Target, a biotin-requiring enzyme from Eubacteriales: MKTYKITVNGKVYEVTVEEASANETASVKAAPAAPVSSGSSADEKIEAPIQGTILSMKVQAGSVVKKGQILAILEAMKLENEIVSPFDGTVSSVSAKDGQVVDSGALLLTIAAK

Starting antibody Fv, numbered sequentially along each chain: VH: QVQLVQSGAEVKKPGSSVKVSCKASGGTLDKKKISWVRQAPGQGLEWMGWIIRFYGMINYAQKFQGRVIITADESSNTAYMELNSLKSEDTAVYYCAKSGGGDNNDGDDGGGNNFVIWGQGTMVTVSS VL: DIVLTQTPLSLPVSLGDQASISCRSSQSLLHSNGNTYLHWYLQKPGQSPKLLIYKVSNRASGVPDRFSGSGSGTDFTLKISRVEAEDLGVYFCSQSLDNESITFGAGTKLELK

Structure prediction before any mutation:
Amino acid sequence: MKTYKITVNGKVYEVTVEEASANETASVKAAPAAPVSSGSSADEKIEAPIQGTILSMKVQAGSVVKKGQILAILEAMKLENEIVSPFDGTVSSVSAKDGQVVDSGALLLTIAAK
Amino acid sequence: QVQLVQSGAEVKKPGSSVKVSCKASGGTLDKKKISWVRQAPGQGLEWMGWIIRFYGMINYAQKFQGRVIITADESSNTAYMELNSLKSEDTAVYYCAKSGGGDNNDGDDGGGNNFVIWGQGTMVTVSS
Amino acid sequence: DIVLTQTPLSLPVSLGDQASISCRSSQSLLHSNGNTYLHWYLQKPGQSPKLLIYKVSNRASGVPDRFSGSGSGTDFTLKISRVEAEDLGVYFCSQSLDNESITFGAGTKLELK
Repeated sequence: MKTYKITVNGKVYEVTVEEASANETASVKAAPAAPVSSGSSADEKIEAPIQGTILSMKVQAGSVVKKGQILAILEAMKLENEIVSPFDGTVSSVSAKDGQVVDSGALLLTIAAK
Repeated sequence: QVQLVQSGAEVKKPGSSVKVSCKASGGTLDKKKISWVRQAPGQGLEWMGWIIRFYGMINYAQKFQGRVIITADESSNTAYMELNSLKSEDTAVYYCAKSGGGDNNDGDDGGGNNFVIWGQGTMVTVSS
Repeated sequence: DIVLTQTPLSLPVSLGDQASISCRSSQSLLHSNGNTYLHWYLQKPGQSPKLLIYKVSNRASGVPDRFSGSGSGTDFTLKISRVEAEDLGVYFCSQSLDNESITFGAGTKLELK
């Protein structure tokens, strides 16, 4: 991890960068200390909005999704609630399973945004 | 840190409506539960309802069903509570509150609790 | 709606006292996920409420360890081991077992004798 100092419009910023792996946005070396990590736009977490039961997960790691696409069905408030993707992307991990009882804020999956 | 700033105090006549705004800074409201709670002078707290705009999820307390409308606008990062057919007993301080947890570094996540971050409150006085 | 009954409604104390506030629920607040959805808030004079304790016993960030919560099922207690002046105000319990109805106790005013 490398930290770089970057001057923009006469202001100096200190940023930490990590190298991206294949298929990622190229890293720019600047002055803050840093290893450069992969996943240039940090994966977005999709969490349970309320407590309930996961009836079904509709995607798996590697799934390509569009904004508004159903990712999971959460039973709560005596209803089946559709948990949808906030953006286009690729599912990077799935943490929740069918039948799992969850708390509000439980991690369901992550998406690498396009 | 997320902060919630509400619109200013209002004086209303019986039978009218009020719309209180709740603007967030330092984080987005869109995927978060935004709740409305009121407190009449010298009284306790009363939950009115909540919204999670991104998931299209809205719930109203039974007492206010039919009189309250809770909305949120993604582009302005602002939630709203409208209370119709006002009566003198609707005189209260109206609070918005944001749930904790999540992906935006909201500070204390409160274990997903409904009322982790509170607005400053909006006094609504209903009198002739 | 789930009714929360707080006792006492007024609690006069001296600074340095231990204080104890009870909250009783009309039904169990235990969810099938294993969590119990009972929370405590403090409202200091002229301020918005502030979260103290969530899910029975978890202190929110920045809350001193003189505050502790306990209980299960329908009976819950908030304790302050040594009351300080900044602790004065009204304490509310709240439940969020389901998201169709969220309720509060009537409040307990912690005040100086």

The effects on binding described here may be plausible, but structures and outcomes alike were computed, not measured.

## Round 1

H:K31F with H:Y55S gave a predicted loss against the starting design, which remained the parent. (H: and L: mark the antibody's heavy and light chains; unprefixed residues are the target's.) In CDR-H1, H:Phe31 lay against Pro86 and Phe87, where lysine had only grazed the surface. In CDR-H2, serine gave up H:Tyr55's packing against Pro49 and Ile83. The pose shifted, and new contacts, including a salt bridge from H:Lys32 to Glu47, apparently could not compensate.

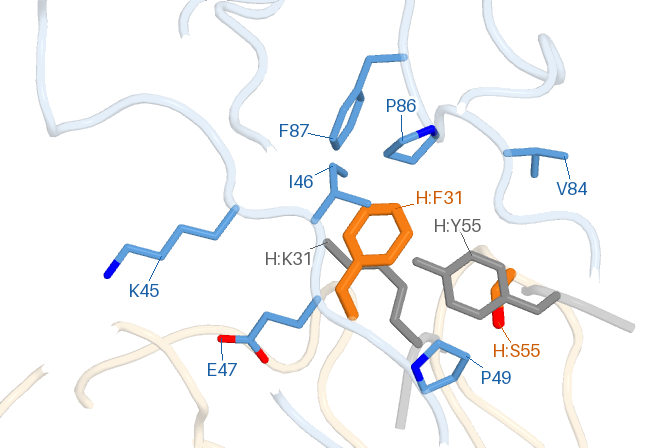
H:K31F and H:Y55S, with old side chains gray, new ones orange, and target residues including Pro49, Pro86 and Phe87 blue. Only one of the repeated predictions is pictured each time, with dashes for its possible hydrogen bonds; a bond that most other predictions lack is treated as absent in the text.

## Round 2

The combination of H:I52L, H:Y55S, H:G107Y and L:H31D was far inferior by the score. In the parent, H:Ile52 and H:Tyr55 both covered Pro49, L:His31 rested on Gln51, and H:Gly107 had no stable contact. The variant could not be placed reliably, so disrupted packing around Pro49 and Gln51 was only a possible cause.

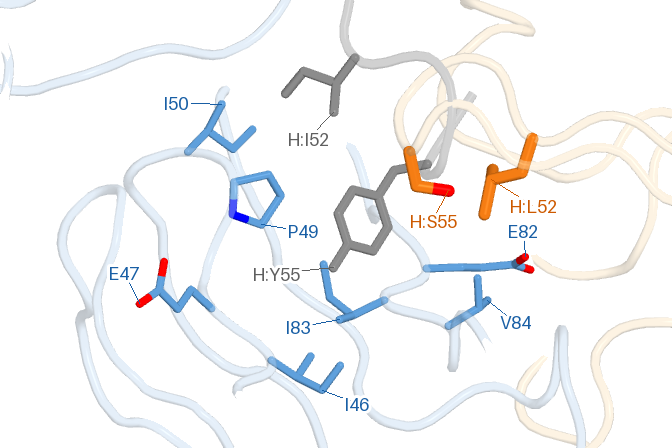
H:Y55S and H:I52L, shown with Glu47, Pro49 and Ile83.

## Round 3

Pairing H:Y55S with L:N99G was predicted to be strongly deleterious. No trustworthy pose emerged. Glycine removed the CDR-L3 side chain that had touched Ile50 and hydrogen-bonded to Gln51, while serine again removed the ring over Pro49. All three variants carrying H:Y55S had lost ground, suggesting that the ring mattered, though none isolated it.

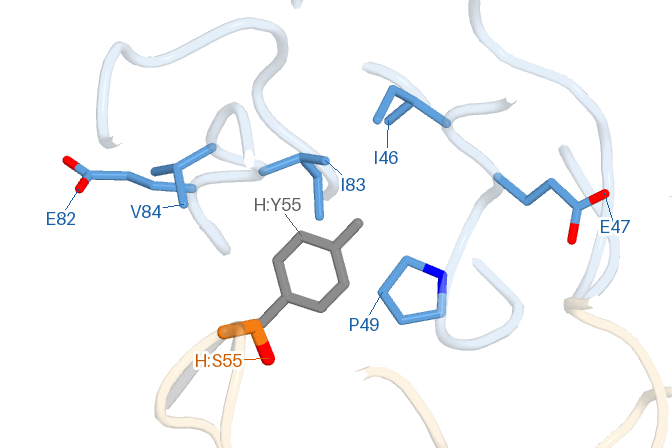
H:Y55S near Pro49 and Ile83, with the variant overlaid on the parent's pose.

## Round 4

With H:G112V and L:N33Y, the design underperformed badly in silico. Its placement was uncertain. In CDR-L1, H-bonding to the Val102 backbone and packing against Val101 and Val102 had held L:Asn33 close to the target, while H:Gly112 in CDR-H3 had skimmed Ser104. Either larger replacement may have been hard to accommodate.

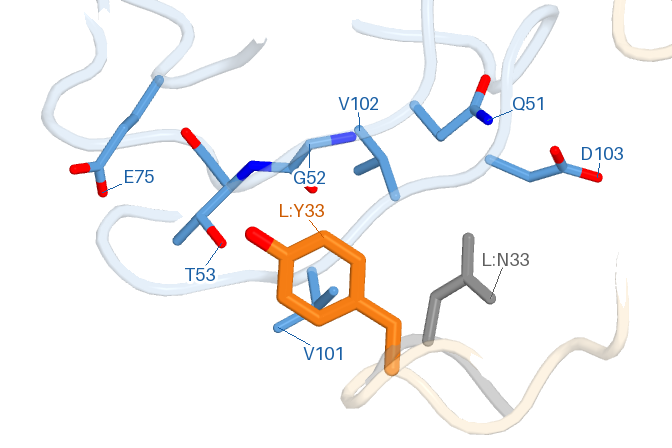
L:N33Y beside Val101, Val102 and Asp103, with the variant superimposed on the parent's pose.

## Round 5

H:K33R and H:N113D brought a predicted gain, and the variant became the parent. H:Arg33, like the lysine, only brushed the target. In CDR-H3, H:Asp113 hydrogen-bonded to Gln51, whereas asparagine had had no lasting partner. The pose shifted, bringing H:Lys31 against Glu44 and H:Phe54 against Ile46. Together these contacts may have outweighed the repulsion expected between H:Asp113 and nearby Asp103.

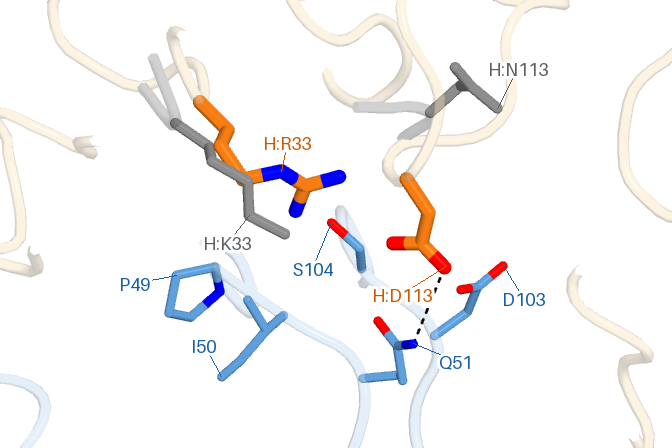
H:N113D and H:K33R, with Pro49, Gln51 and Asp103.

## Round 6

Adding H:G101P and L:N99H was predicted to be neutral, and the parent stayed. Neither glycine nor proline at H:101 in CDR-H3 engaged the target. L:His99 preserved the Ile50 packing and Gln51 hydrogen bond, consistent with an imidazole standing in for an amide.

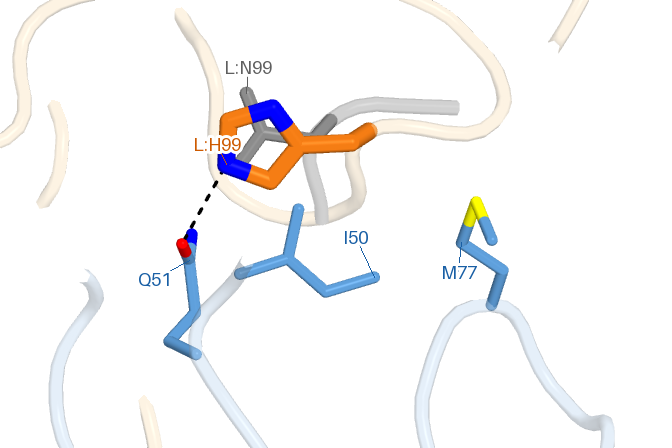
L:N99H alongside Ile50, Gln51 and Met77.

## Round 7

H:K32Y together with L:N99H produced a large predicted loss. Histidine still reached Ile50 and Gln51, but tyrosine lost H:Lys32's faint contact with Glu47. Elsewhere, H:Lys31 stopped packing against Glu44, as did H:Trp50 against Met77. Comparison with round 6 pointed toward H:K32Y, perhaps acting through the shape of CDR-H1.

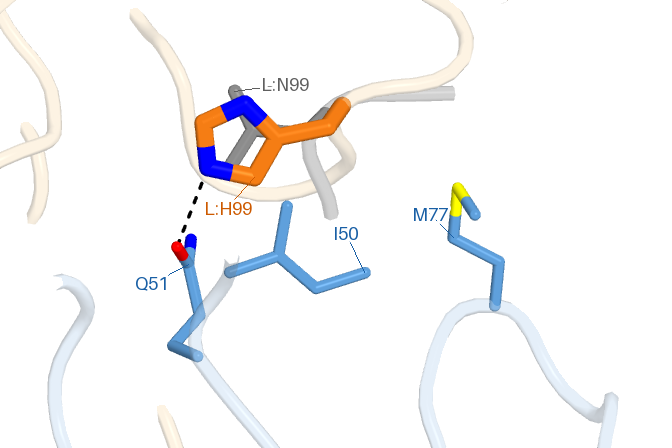
L:N99H and the target's Ile50, Gln51 and Met77.

## Round 8

H:V116A plus L:N99H performed about as well as the parent in silico and was not kept. Position H:116 in CDR-H3 made no persistent contact before or after. Histidine retained asparagine's partners and also reached Met77, without evident net benefit.

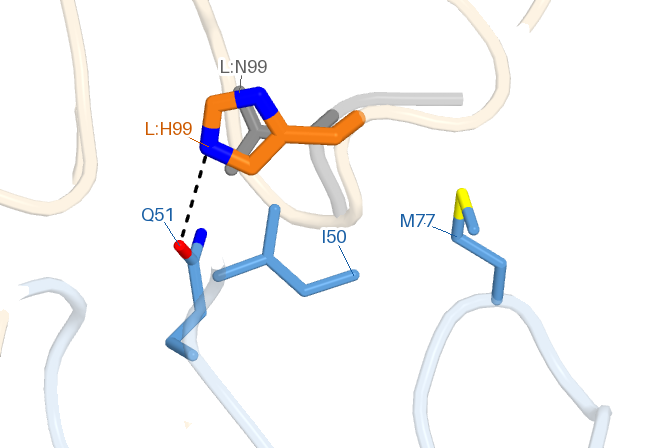
Ile50, Gln51 and Met77 around L:N99H.

## Round 9

H:K31N, H:W50F, L:N33H and L:Y37T were jointly predicted to be neutral, leaving the parent in place. H:Asn31 gave up lysine's salt bridge to Glu44 and hydrogen bond to the Lys45 backbone, and L:Thr37 lost tyrosine's hydrogen bond to Asp103. In the shifted pose, however, L:His33 hydrogen-bonded to both Gln51 and Asp103, while H:Phe50 kept an aromatic ring against Ile50 and Met77. The gains and losses seemed to cancel.

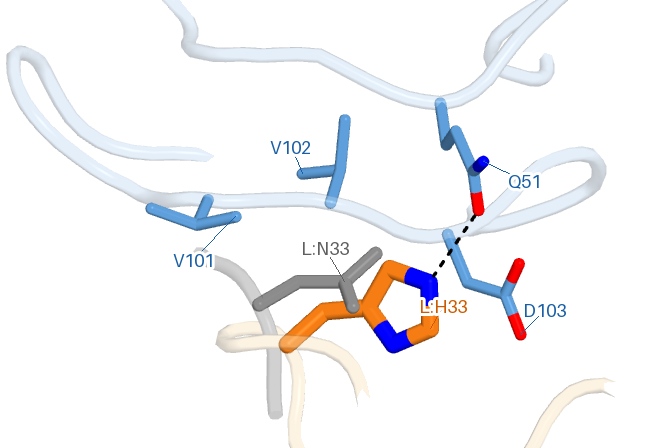
L:N33H among Gln51, Val101, Val102 and Asp103.

## Round 10

The variant with H:K32Y and H:D106P was inferior by the score. The glancing contact between H:Lys32 and Glu47 disappeared again, and H:106 in CDR-H3 had no regular partner in either form. The contacts explained little of this loss.

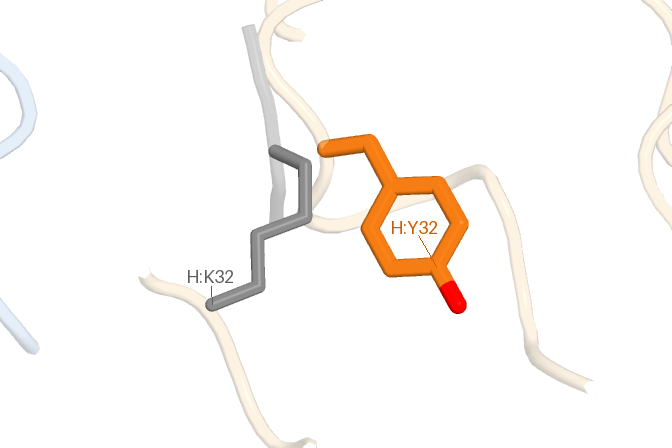
H:K32Y, with the parent overlaid on the new pose and no target residue near enough to draw.

## Round 11

Combined, H:G101P and H:V116A outperformed the parent in silico and were carried forward. Neither position held a target contact before or after, and each edit had been neutral alongside L:N99H. Proline restricts the backbone and alanine reduces bulk, so the pair may have settled CDR-H3 into a more suitable shape, though the contacts offered no evidence for this.

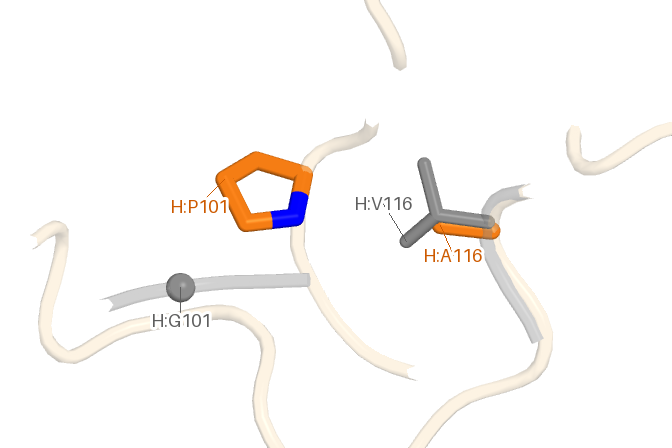
H:G101P and H:V116A, with the parent superimposed on the new pose and no target residue within drawing range.

## Round 12

For H:F54M with H:D109F, the predicted loss was large. H:Phe54 in CDR-H2 had spanned Glu44, Ile46 and Pro86, whereas methionine reached only Pro86. H:Lys31's packing against Glu44 and H:Tyr55's hydrogen bond to the Glu47 backbone also vanished. A flexible chain was probably a poor substitute for the broad ring, although H:109, disengaged in both designs, could have contributed indirectly.

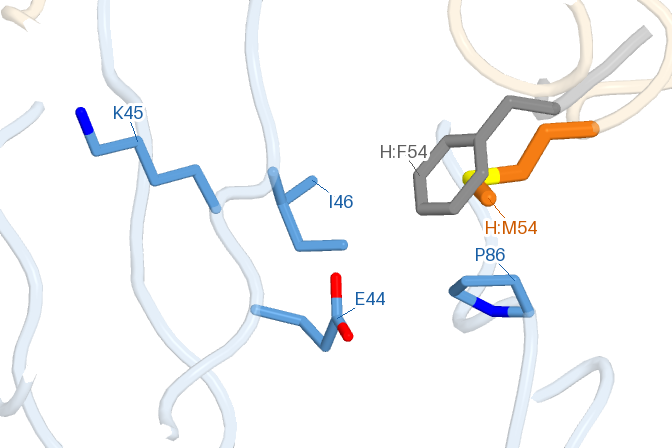
H:F54M facing Glu44, Lys45, Ile46 and Pro86.

## Round 13

H:K32Y, H:F115L, L:N99H and L:E100T were together predicted to be beneficial, and all entered the parent. L:His99 gave up the Gln51 hydrogen bond but nestled against Ile50, Ala76 and Met77, while L:Thr100 lacked glutamate's contact with Met77. H:Trp50 also left Met77. Elsewhere, H:Arg33 hydrogen-bonded to the Pro49 backbone, H:Phe54 reached Phe87, and L:His31 met Gly52.

Neither H:32 nor H:115 engaged the target before or after. H:Lys32 had already lost its touch on Glu47 in this parent, which perhaps made tyrosine easier to tolerate than in rounds 7 and 10. No single edit could be credited.

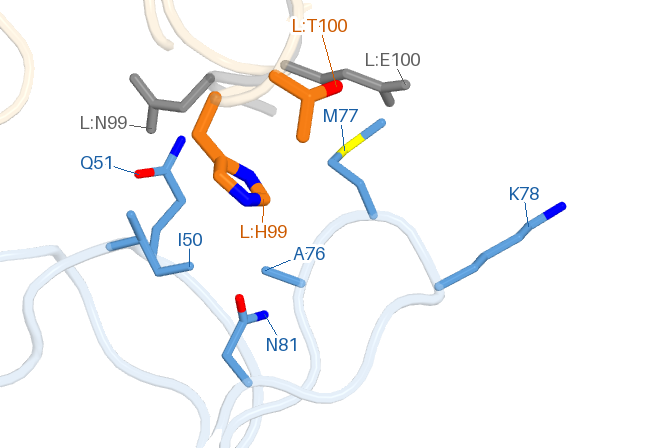
L:N99H and L:E100T, with Ile50, Gln51, Ala76 and Met77.

## Round 14

H:G111P and L:H31R left the design far inferior by the score, and were dropped. Proline leaned on Gly105, where glycine had grazed Asp103 and Ser104. Arginine kept L:His31's contact with Gln51 but not Gly52. As the pose shifted, L:Asn33 exchanged its packing and backbone hydrogen bond at Val102 for a bond to Asp103, plausibly loosening the fit of CDR-L1.

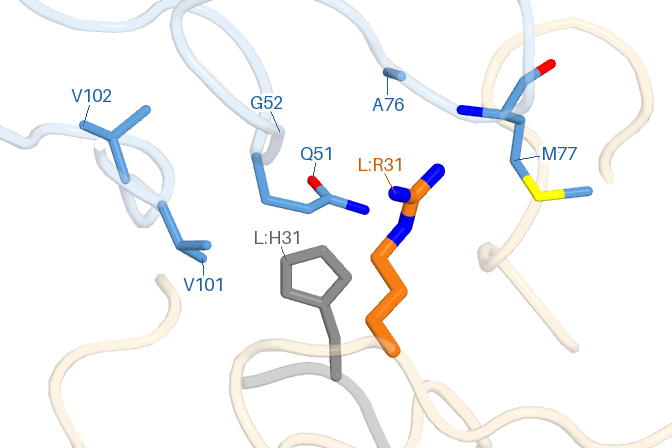
L:H31R near Gln51, Gly52 and Val102.

## What the predictions favored

The round 13 design was the best overall, with a large predicted gain over the start. It carried H:K32Y, H:K33R, H:G101P, H:N113D, H:F115L, H:V116A, L:N99H and L:E100T.

Final sequence: VH: QVQLVQSGAEVKKPGSSVKVSCKASGGTLDKYRISWVRQAPGQGLEWMGWIIRFYGMINYAQKFQGRVIITADESSNTAYMELNSLKSEDTAVYYCAKSGPGDNNDGDDGGGDNLAIWGQGTMVTVSS VL: DIVLTQTPLSLPVSLGDQASISCRSSQSLLHSNGNTYLHWYLQKPGQSPKLLIYKVSNRASGVPDRFSGSGSGTDFTLKISRVEAEDLGVYFCSQSLDHTSITFGAGTKLELK

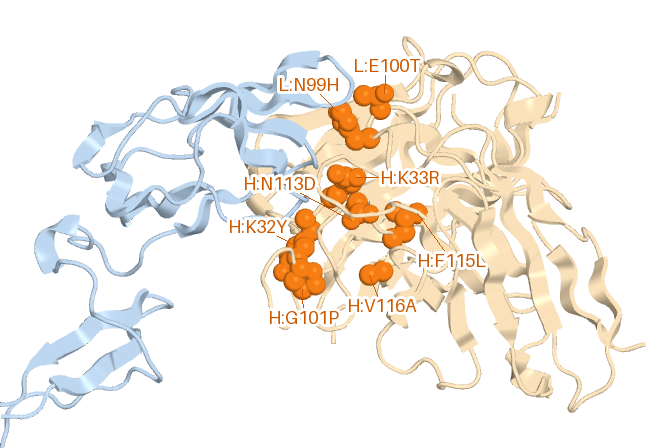
The whole final complex, with the target pale blue, the binder pale orange, and side chains that differ from the start as orange spheres.

The predictions favored a hydrophobic CDR-H2: H:Ile52, H:Tyr55 and H:Met57 around Pro49, the H:Phe54 ring across Ile46, Pro86 and Phe87, and an aromatic H:50 against Ile50. Beside these, basic H:Lys31 and H:Arg33 reached Glu44 and the Pro49 backbone, respectively.

Polar partners suited Gln51 and Asp103. The backbones of L:Ser96 and L:Leu97 hydrogen-bonded to Gln51, with L:His31 alongside, while L:Asn35, L:Tyr37 and positively charged L:Lys55 held Asp103. L:Asn33 bonded to the Val102 backbone, and L:99 accepted asparagine or histidine against Ile50.

The edits to avoid, with the caution that each came with others, were those removing the ring at H:54 or H:55, stripping L:99 to glycine, placing tyrosine at L:33, or replacing L:His31 with aspartate or arginine. The predictions also favored proline at H:101 paired with alanine at H:116, so CDR-H3 positions without target contacts were worth varying too.